The target is a VapC45 PIN-like domain-containing protein from Actinomycetota, and the sequence used may be just one domain of it. The site combines helices, a strand and loops, with hydrophobic side chains lying among charged ones. The binder is a nanobody.

Target sequence: MIFVDASVPRSVAAEIKKARSKTVWIGDVFPLDTKDTVWLAEAGRQGWLVITRDKKIRKRPGERRVITESGAGCFVLVYREDLKKSEIAEMILSFLEEMESLFERTPRPFIYTVTKNGDFKQYRL

Starting nanobody: QVQLVESGGGLVQAGGSLRLSCAASGSTDEFLREGWYRQAPGKQRELVAAIYLGGRIRYADSVKGRFTLSRDNAKNTVYLQMNSLKPEDTAVYYCNVFLGEDYWGQGTQVTVSS

In silico complex, binder last:
Amino acid sequence: MIFVDASVPRSVAAEIKKARSKTVWIGDVFPLDTKDTVWLAEAGRQGWLVITRDKKIRKRPGERRVITESGAGCFVLVYREDLKKSEIAEMILSFLEEMESLFERTPRPFIYTVTKNGDFKQYRL
Amino acid sequence: QVQLVESGGGLVQAGGSLRLSCAASGSTDEFLREGWYRQAPGKQRELVAAIYLGGRIRYADSVKGRFTLSRDNAKNTVYLQMNSLKPEDTAVYYCNVFLGEDYWGQGTQVTVSS
Repeated sequence: MIFVDASVPRSVAAEIKKARSKTVWIGDVFPLDTKDTVWLAEAGRQGWLVITRDKKIRKRPGERRVITESGAGCFVLVYREDLKKSEIAEMILSFLEEMESLFERTPRPFIYTVTKNGDFKQYRL
Repeated sequence: QVQLVESGGGLVQAGGSLRLSCAASGSTDEFLREGWYRQAPGKQRELVAAIYLGGRIRYADSVKGRFTLSRDNAKNTVYLQMNSLKPEDTAVYYCNVFLGEDYWGQGTQVTVSS
């Protein structure tokens, strides 16, 4: 299951779902006021492939602990430009196969950053 | 391939109570969200109450304190206890479960007369 958090628009998650039927957006599964630590814990328990733009989850101690304890596997999109929704969807779809390959091969917990150029870098937890 | 069987709707006077039931069958997977929506004539379908993944329950502001959502895991059934009913609660009530896709019951009419 691919899980897309609130930092990515619902319409972008809908585009991903056309390519991968097992895709959910956070608002379909959790109240939108749900704290990051709560949905991260559940995403780890479920074994979901997490896609987010929230690069601060790498540094906030509560979120890092939950990722470690729950065994979450997260891909953090890193880009500086204001991308249109279609451009965000294109970026994700372009690298989705590699995200899925890394999710299968990388022991959880993990955090990867993904740049617009397709550079994957594992963040040390 | 989830089947939803609804019951408990009907006509009731304002201030009265109803209990809606929704029994789910046809899936062994954990539901990612389950609950009740309603639709009044000429309005969009709106959330009434839901149990989200991890067990958190949310209510529409208009029903808080009057409606209670509960689940019987053994029967795979959710209940909506509706107390202190008002004419504005009149709508078709739909049972809903989410498993990556939405599944809907056929709807049950609730009519609250003044």

The structures and binding outcomes here are all predictions, with no affinity measurements behind them. Residues are numbered sequentially along each chain, without an antibody numbering scheme. Every substitution is made in the binder's recognition loops (CDR1, CDR2 and CDR3), and each round starts from the best design so far.

## Round 1: Arg33 and Leu53

In CDR1, Arg33 hydrogen-bonds to the backbone of target Asp28. In CDR2, Leu53 forms a backbone-to-backbone hydrogen bond with target Val29 and rests against Phe30, Glu42 and Trp48. What happens with proline in place of Arg33 and valine in place of Leu53?

Prediction: The pair is expected to destabilize the complex severely, and no reliable bound structure emerges. Proline cannot donate arginine's hydrogen bond and may distort the loop, though this round cannot separate the two substitutions.

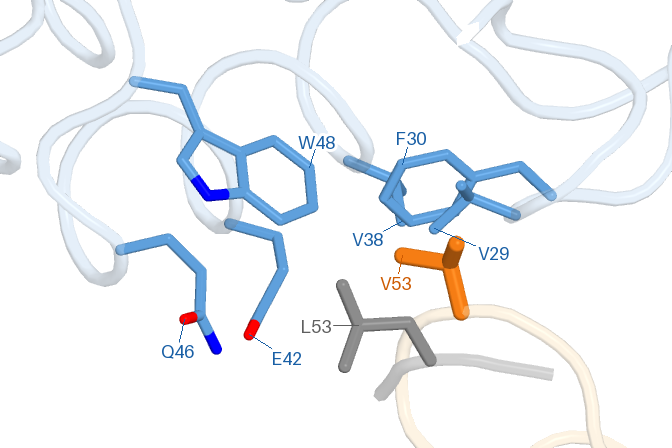
Valine (orange) in place of Leu53 (gray), overlaid on the earlier pose, with target Val29, Phe30, Glu42 and Trp48 in blue. In every panel, a dashed line is a polar contact in that particular model; only those that persist from model to model count as bonds in the text.

## Round 2: Tyr52

The ring of Tyr52, in CDR2, lies against target Val29, Phe30 and Pro31. How does valine in place of Tyr52 fare on this hydrophobic patch?

Prediction: Modelled binding is greatly reduced, and the nanobody has no convincing placement. Valine is hydrophobic too, but is probably too short to cover the same surface.

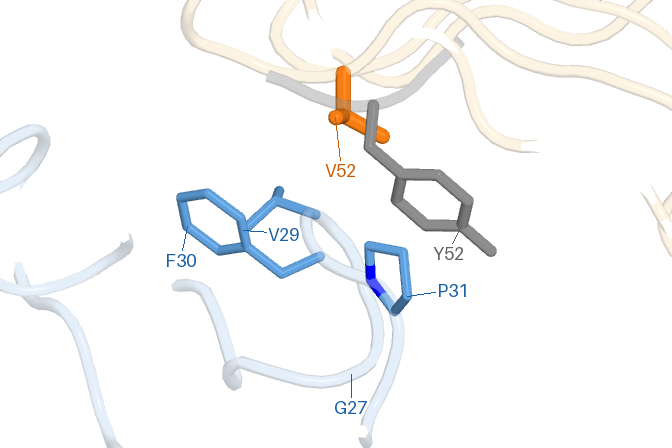
Valine in place of Tyr52, beside target Val29, Phe30 and Pro31.

## Round 3: Tyr52 and Phe98

While Tyr52 covers target Val29 through Pro31, the binder's Phe98, in CDR3, meets target Val24, Asp28 and Val29. What follows from histidine in place of Tyr52 and isoleucine in place of Phe98?

Prediction: Together they are predicted to be very damaging, leaving the binding geometry uncertain. Both side chains shrink, so lost nonpolar coverage at either position could be responsible.

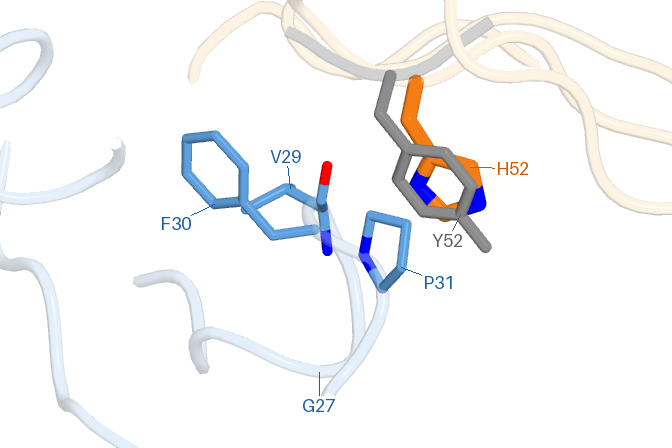
Histidine in place of Tyr52, with target Val29, Phe30 and Pro31.

## Round 4: Leu32 and Arg33

Leu32 in CDR1 touches target Val29 and Trp48, and its neighbor Arg33 bonds to the backbone of target Asp28. What about aspartate in place of Leu32 and leucine in place of Arg33?

Prediction: Computed binding is sharply reduced, with no dependable complex to inspect. Aspartate would bring a charge to a nonpolar surface, and leucine's side chain cannot hydrogen-bond. Either may be costly.

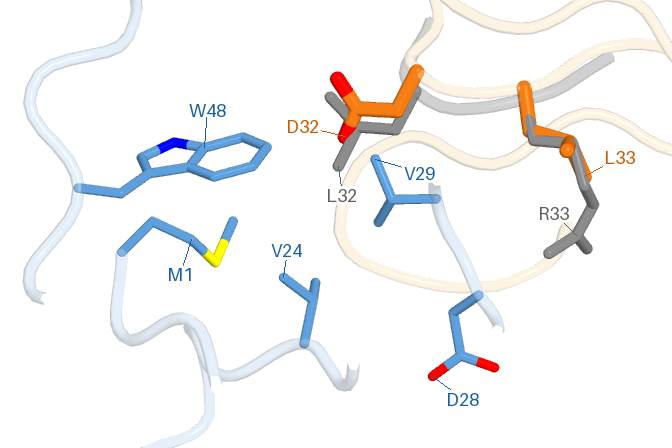
Aspartate in place of Leu32 and leucine in place of Arg33, overlaid on the earlier pose near target Asp28, Val29 and Trp48.

## Round 5: Leu53 and Arg58

Leu53 bonds to the backbone of target Val29 and touches Phe30, Glu42 and Trp48. Further along CDR2, Arg58 leans on target Pro31 and forms a salt bridge with Asp33. What do valine in place of Leu53 and methionine in place of Arg58 do?

Prediction: They are predicted to be tolerated, with no clear gain, so the starting nanobody remains the best design so far. Val53 keeps the backbone bond and touches target Val29, Phe30 and Glu42. Met58 still meets target Pro31, without the salt bridge. Elsewhere, binder Arg56 loses its hydrogen bond to target Thr34, while binder Glu30 escapes the like charge of target Glu42. Valine's acceptability here points to proline as the likelier problem in round 1.

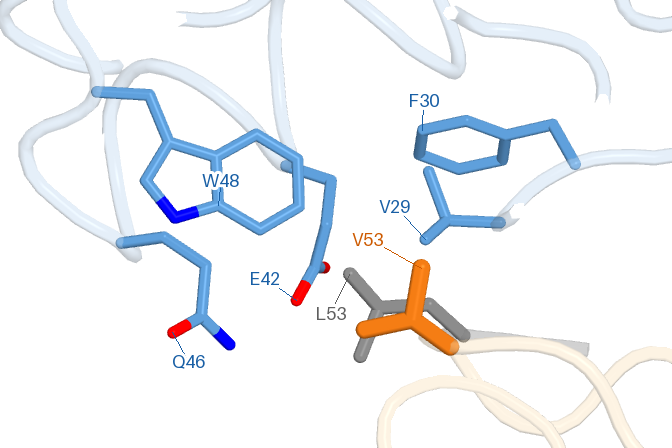
Valine in place of Leu53, among target Val29, Phe30, Glu42 and Trp48.

## Round 6: Arg33 and Tyr52

Arg33 bonds to target Asp28, and Tyr52 covers the adjoining target stretch, Val29 through Pro31. How does the complex respond to glycine in place of Arg33 and arginine in place of Tyr52?

Prediction: Strong destabilization is predicted, and no trustworthy pose is found. Glycine removes a hydrogen-bonding side chain and arginine replaces a ring with a flexible, charged chain, plausibly loosening adjacent footholds.

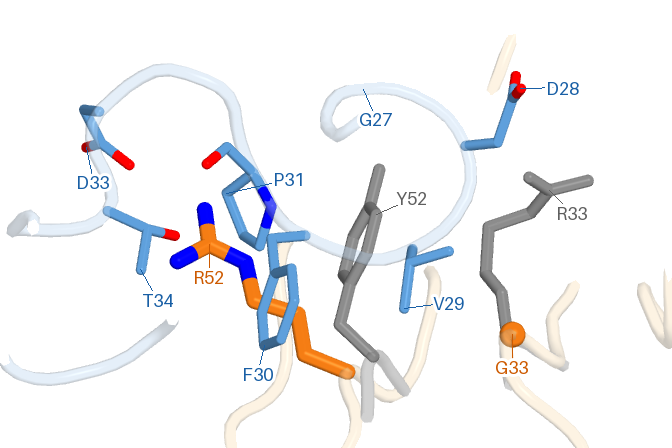
Glycine in place of Arg33 and arginine in place of Tyr52, overlaid on the earlier pose by target Asp28, Val29, Phe30 and Pro31.

## Round 7: Leu32 and Phe98

Both binder residues touch target Val29, with Leu32 also reaching target Trp48, and Phe98 target Val24 and Asp28. What comes of glutamine in place of Leu32 and lysine in place of Phe98?

Prediction: Expected binding is much reduced, and the binder cannot be placed with confidence. Lysine could in principle pair with target Asp28, but losing hydrophobic cover around Val29 probably matters more.

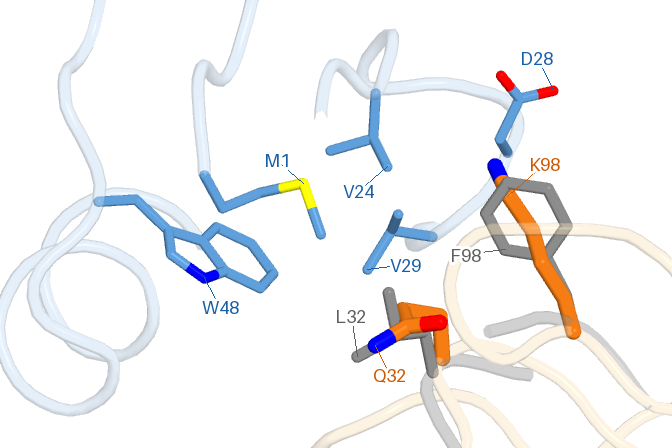
Glutamine in place of Leu32 and lysine in place of Phe98, overlaid on the earlier pose with target Val24, Asp28, Val29 and Trp48.

## Round 8: Tyr52 and Arg58

Tyr52 lies along target Val29 through Pro31, and Arg58 engages target Pro31 and Asp33. What is the effect of leucine in place of Tyr52 and alanine in place of Arg58?

Prediction: The combination is predicted to be highly damaging and yields no settled arrangement. Both substitutions remove bulk around target Pro31, which may leave that loop poorly held.

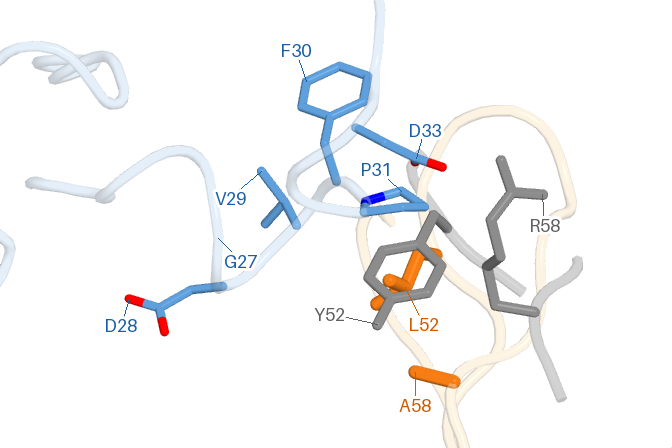
Leucine in place of Tyr52 and alanine in place of Arg58, near target Phe30, Pro31 and Asp33.

## Round 9: Tyr52

Tyr52 presents a hydroxyl-bearing ring to target Val29, Phe30 and Pro31. How does threonine in place of Tyr52 compare?

Prediction: Binding is greatly reduced in the model, which offers no credible pose. Threonine has a hydroxyl but roughly valine's shape, so both single substitutions suggest that the ring's reach and flat face matter.

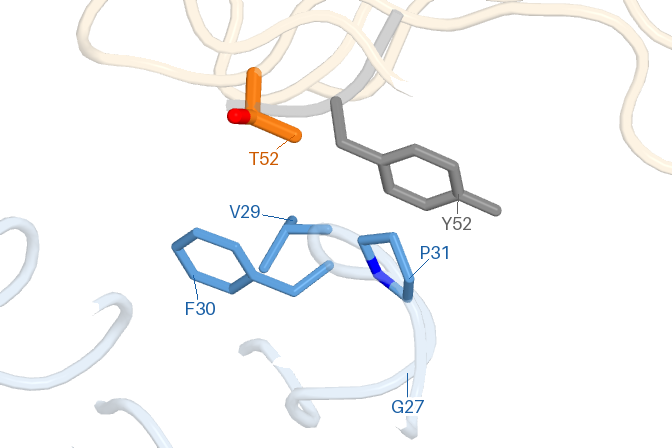
Threonine in place of Tyr52, alongside target Val29, Phe30 and Pro31.

## Round 10: Leu32 and Gly100

Leu32 contacts target Val29 and Trp48, while Gly100 in CDR3 hydrogen-bonds through its backbone to target Lys17. What happens with lysine in place of Leu32 and phenylalanine in place of Gly100?

Prediction: The pair is predicted to stabilize the complex, and both substitutions are carried forward. Phe100 keeps the backbone bond and settles against target Met1, Lys22 and Val24. Lys32 touches target Met1 and Val29, presumably through its hydrocarbon stem. Binder Glu30 loses both a salt bridge with target Arg45 and its closeness to the like-charged Glu42. The added ring is a plausible source of the gain, although the two substitutions are not tested apart.

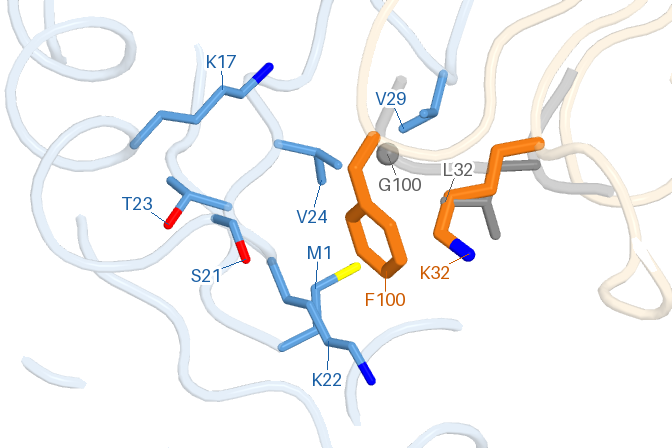
Lysine in place of Leu32 and phenylalanine in place of Gly100, with target Met1, Lys17, Lys22, Val24 and Val29.

## Round 11: Thr28

The binder's Thr28, in CDR1, has no lasting contact with the target. What does aspartate in place of Thr28 do?

Prediction: Computed binding is essentially unchanged, and the substitution is not kept. The aspartate makes no steady contact either, so its charge probably has little to act on.

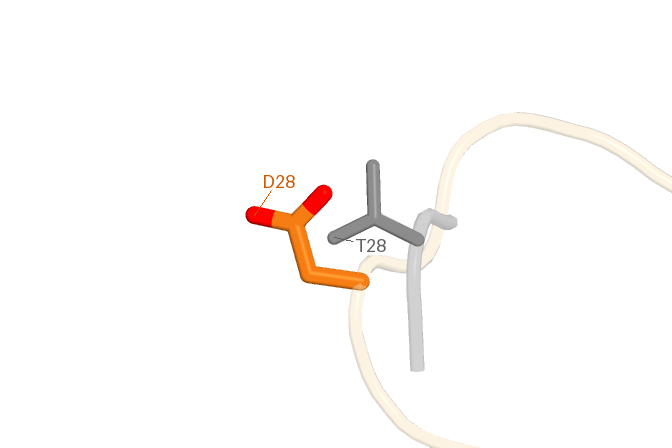
Aspartate in place of Thr28, with no target residue near enough to show.

## Round 12: Tyr52 and Arg58

Tyr52 still covers target Val29, Phe30 and Pro31, and Arg58 still meets target Pro31 and Asp33. What about arginine in place of Tyr52 and serine in place of Arg58?

Prediction: This is predicted to destabilize the complex greatly. Arg52 reaches target Phe30 and Pro31 but loses Val29, while Ser58 only grazes target Pro31 and forms no salt bridge. Since round 5 tolerates losing that bridge, thinner packing is the likelier explanation.

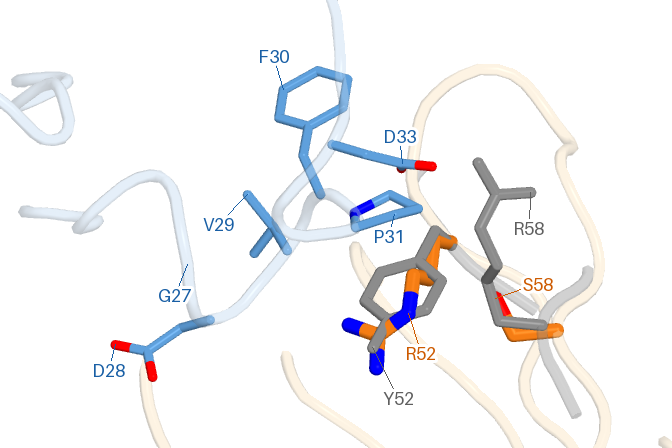
Arginine in place of Tyr52 and serine in place of Arg58, beside target Val29, Phe30, Pro31 and Asp33.

## Round 13: Phe100

Phe100 sits against target Met1, Lys22 and Val24, with its backbone bonded to Lys17. How does glutamine in place of Phe100 fare?

Prediction: A large reduction in binding is predicted. Gln100 retains the bond to target Lys17 and contact with Lys22, but gives up Met1 and Val24. Binder Lys32 also parts from target Met1, and Leu53 loses its backbone bond to target Val29. The ring appears to cover a hydrophobic patch and help seat the other loops.

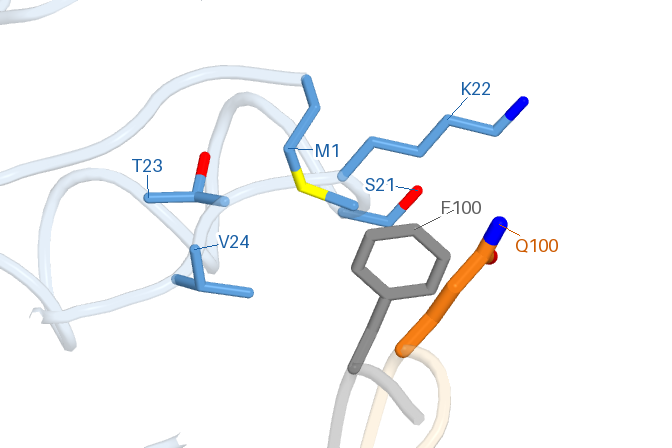
Glutamine in place of Phe100, near target Met1, Lys22 and Val24.

## Round 14: Gly54

Gly54 in CDR2 makes no consistent contact with the target. What follows from leucine in place of Gly54?

Prediction: The substitution is predicted to be advantageous and joins the best design so far. Leu54 rests on target Phe30, while binder Lys32 gains contact with target Val24, and binder Arg56 with target Pro31. Leucine probably extends the hydrophobic interface onto surface that glycine cannot reach.

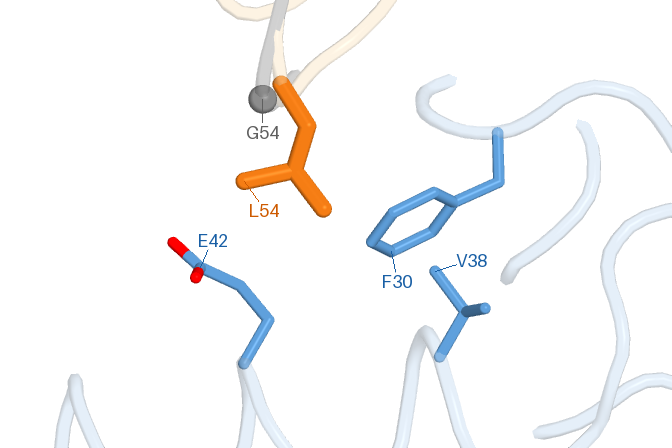
Leucine in place of Gly54, with target Phe30, Val38 and Glu42.

## Round 15: Phe98 and Asp102

In CDR3, Phe98 lies against target Val24, Asp28 and Val29, and Asp102 just brushes target Arg10. What do aspartate in place of Phe98 and threonine in place of Asp102 do?

Prediction: They are expected to be severely damaging, and no reliable complex results. Asp98 would put a negative charge beside the target's valines and its acidic Asp28. That is a likely cause, though Thr102 may contribute.

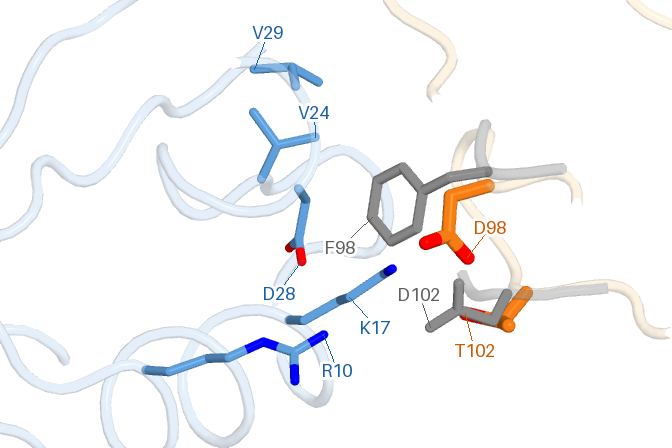
Aspartate in place of Phe98 and threonine in place of Asp102, with target Arg10, Val24, Asp28 and Val29.

## Round 16: Tyr52 and Arg58

Tyr52 offers a ring to target Val29 through Pro31, while Arg58 touches target Pro31 and offers a positive charge to Asp33. What if those chemistries trade positions, with lysine in place of Tyr52 and tryptophan in place of Arg58?

Prediction: Modelled binding is drastically reduced, and the pose is unresolved. A ring at position 58 apparently cannot make up for one lost at 52, and tryptophan's bulk may add a problem of its own.

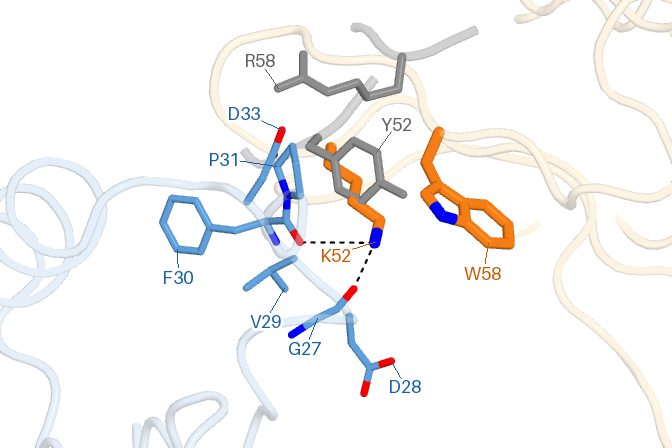
Lysine in place of Tyr52 and tryptophan in place of Arg58, by target Val29, Phe30, Pro31 and Asp33.

## Round 17: Arg33 and Leu54

Arg33 bonds to the backbone of target Asp28, and Leu54 touches target Phe30. What comes of leucine in place of Arg33 and phenylalanine in place of Leu54?

Prediction: The complex is predicted to be strongly destabilized, with no well-defined binding mode. Every variant lacking Arg33 fares this way, suggesting that its hydrogen bond matters. Each carries a second substitution, however, and here phenylalanine could crowd the interface.

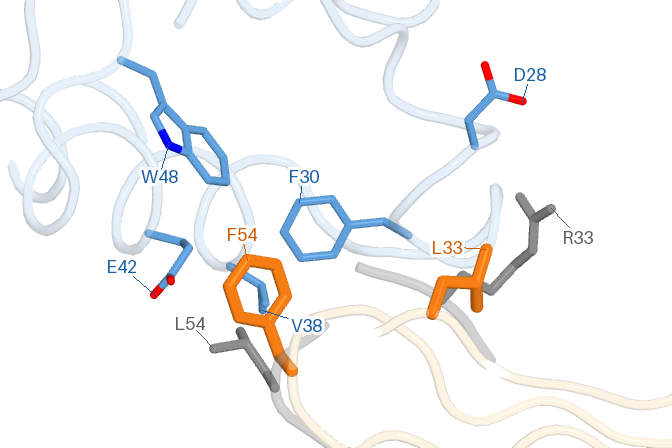
Leucine in place of Arg33 and phenylalanine in place of Leu54, overlaid on the earlier pose near target Asp28, Phe30 and Glu42.

## Round 18: Glu34 and Gly55

Neither Glu34 in CDR1 nor Gly55 in CDR2 stays in contact with the target. What is the effect of methionine in place of Glu34 and aspartate in place of Gly55?

Prediction: Computed binding is improved, and both substitutions are kept. Neither new residue steadily touches the target, so direct contacts do not explain the gain. An effect on loop shape is possible.

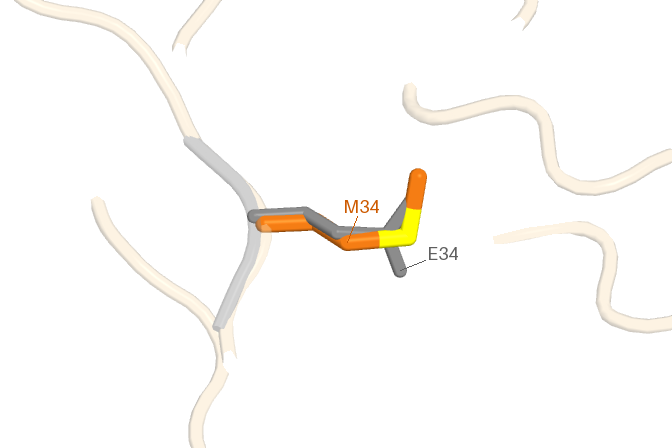
Methionine in place of Glu34, with no target residue close enough to appear.

## Round 19: Asp102

Asp102 makes only glancing contact with target Arg10. How does the complex respond to lysine in place of Asp102?

Prediction: The charge reversal is predicted to be very damaging. Lys102 puts a positive charge close to that of target Arg10, and repulsion is the likely reason. Even a marginal contact can constrain which charge belongs there.

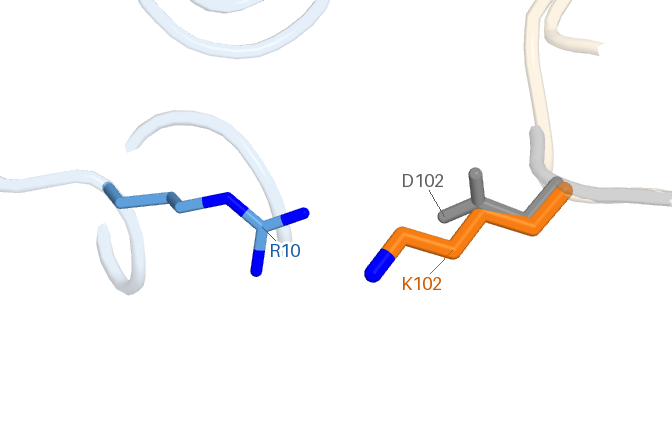
Lysine in place of Asp102, next to target Arg10.

## The final design

The best design overall comes from round 18: QVQLVESGGGLVQAGGSLRLSCAASGSTDEFKRMGWYRQAPGKQRELVAAIYLLDRIRYADSVKGRFTLSRDNAKNTVYLQMNSLKPEDTAVYYCNVFLFEDYWGQGTQVTVSS

It carries Lys32, Met34, Leu54, Asp55 and Phe100, and its predicted binding is greatly improved over the start, with a confidently modelled interface.

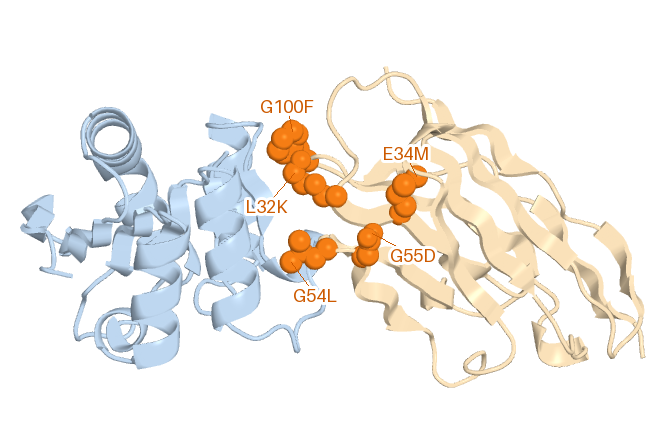
The whole final complex, with the target pale blue, the binder pale orange and the side chains that differ from the start as orange spheres.

## What this target wants

The predictions favor broad hydrophobic coverage by aromatic rings: binder Tyr52 on target Val29, Phe30 and Pro31; binder Phe98 on target Val24, Asp28 and Val29; and binder Phe100 on target Met1, Lys22 and Val24. Single substitutions support Tyr52 and Phe100, whereas the case for Phe98 rests on paired ones. Leucine at binder position 54 adds useful cover on target Phe30 and, in the final complex, Glu42.

Around this core, the favored designs keep hydrogen bonds from Arg33 to the backbone of target Asp28, from the backbone of position 53 to target Val29, and from the backbone of position 100 to target Lys17. There is some freedom where packing survives: leucine or lysine at binder position 32, leucine or valine at 53, and arginine or methionine at 58. Met34 and Asp55 are favored as a pair, for unclear reasons.

The predictions argue against trading the binder's interface rings for smaller or charged side chains, against placing a positive charge at position 102 near target Arg10, and, less certainly, against removing Arg33.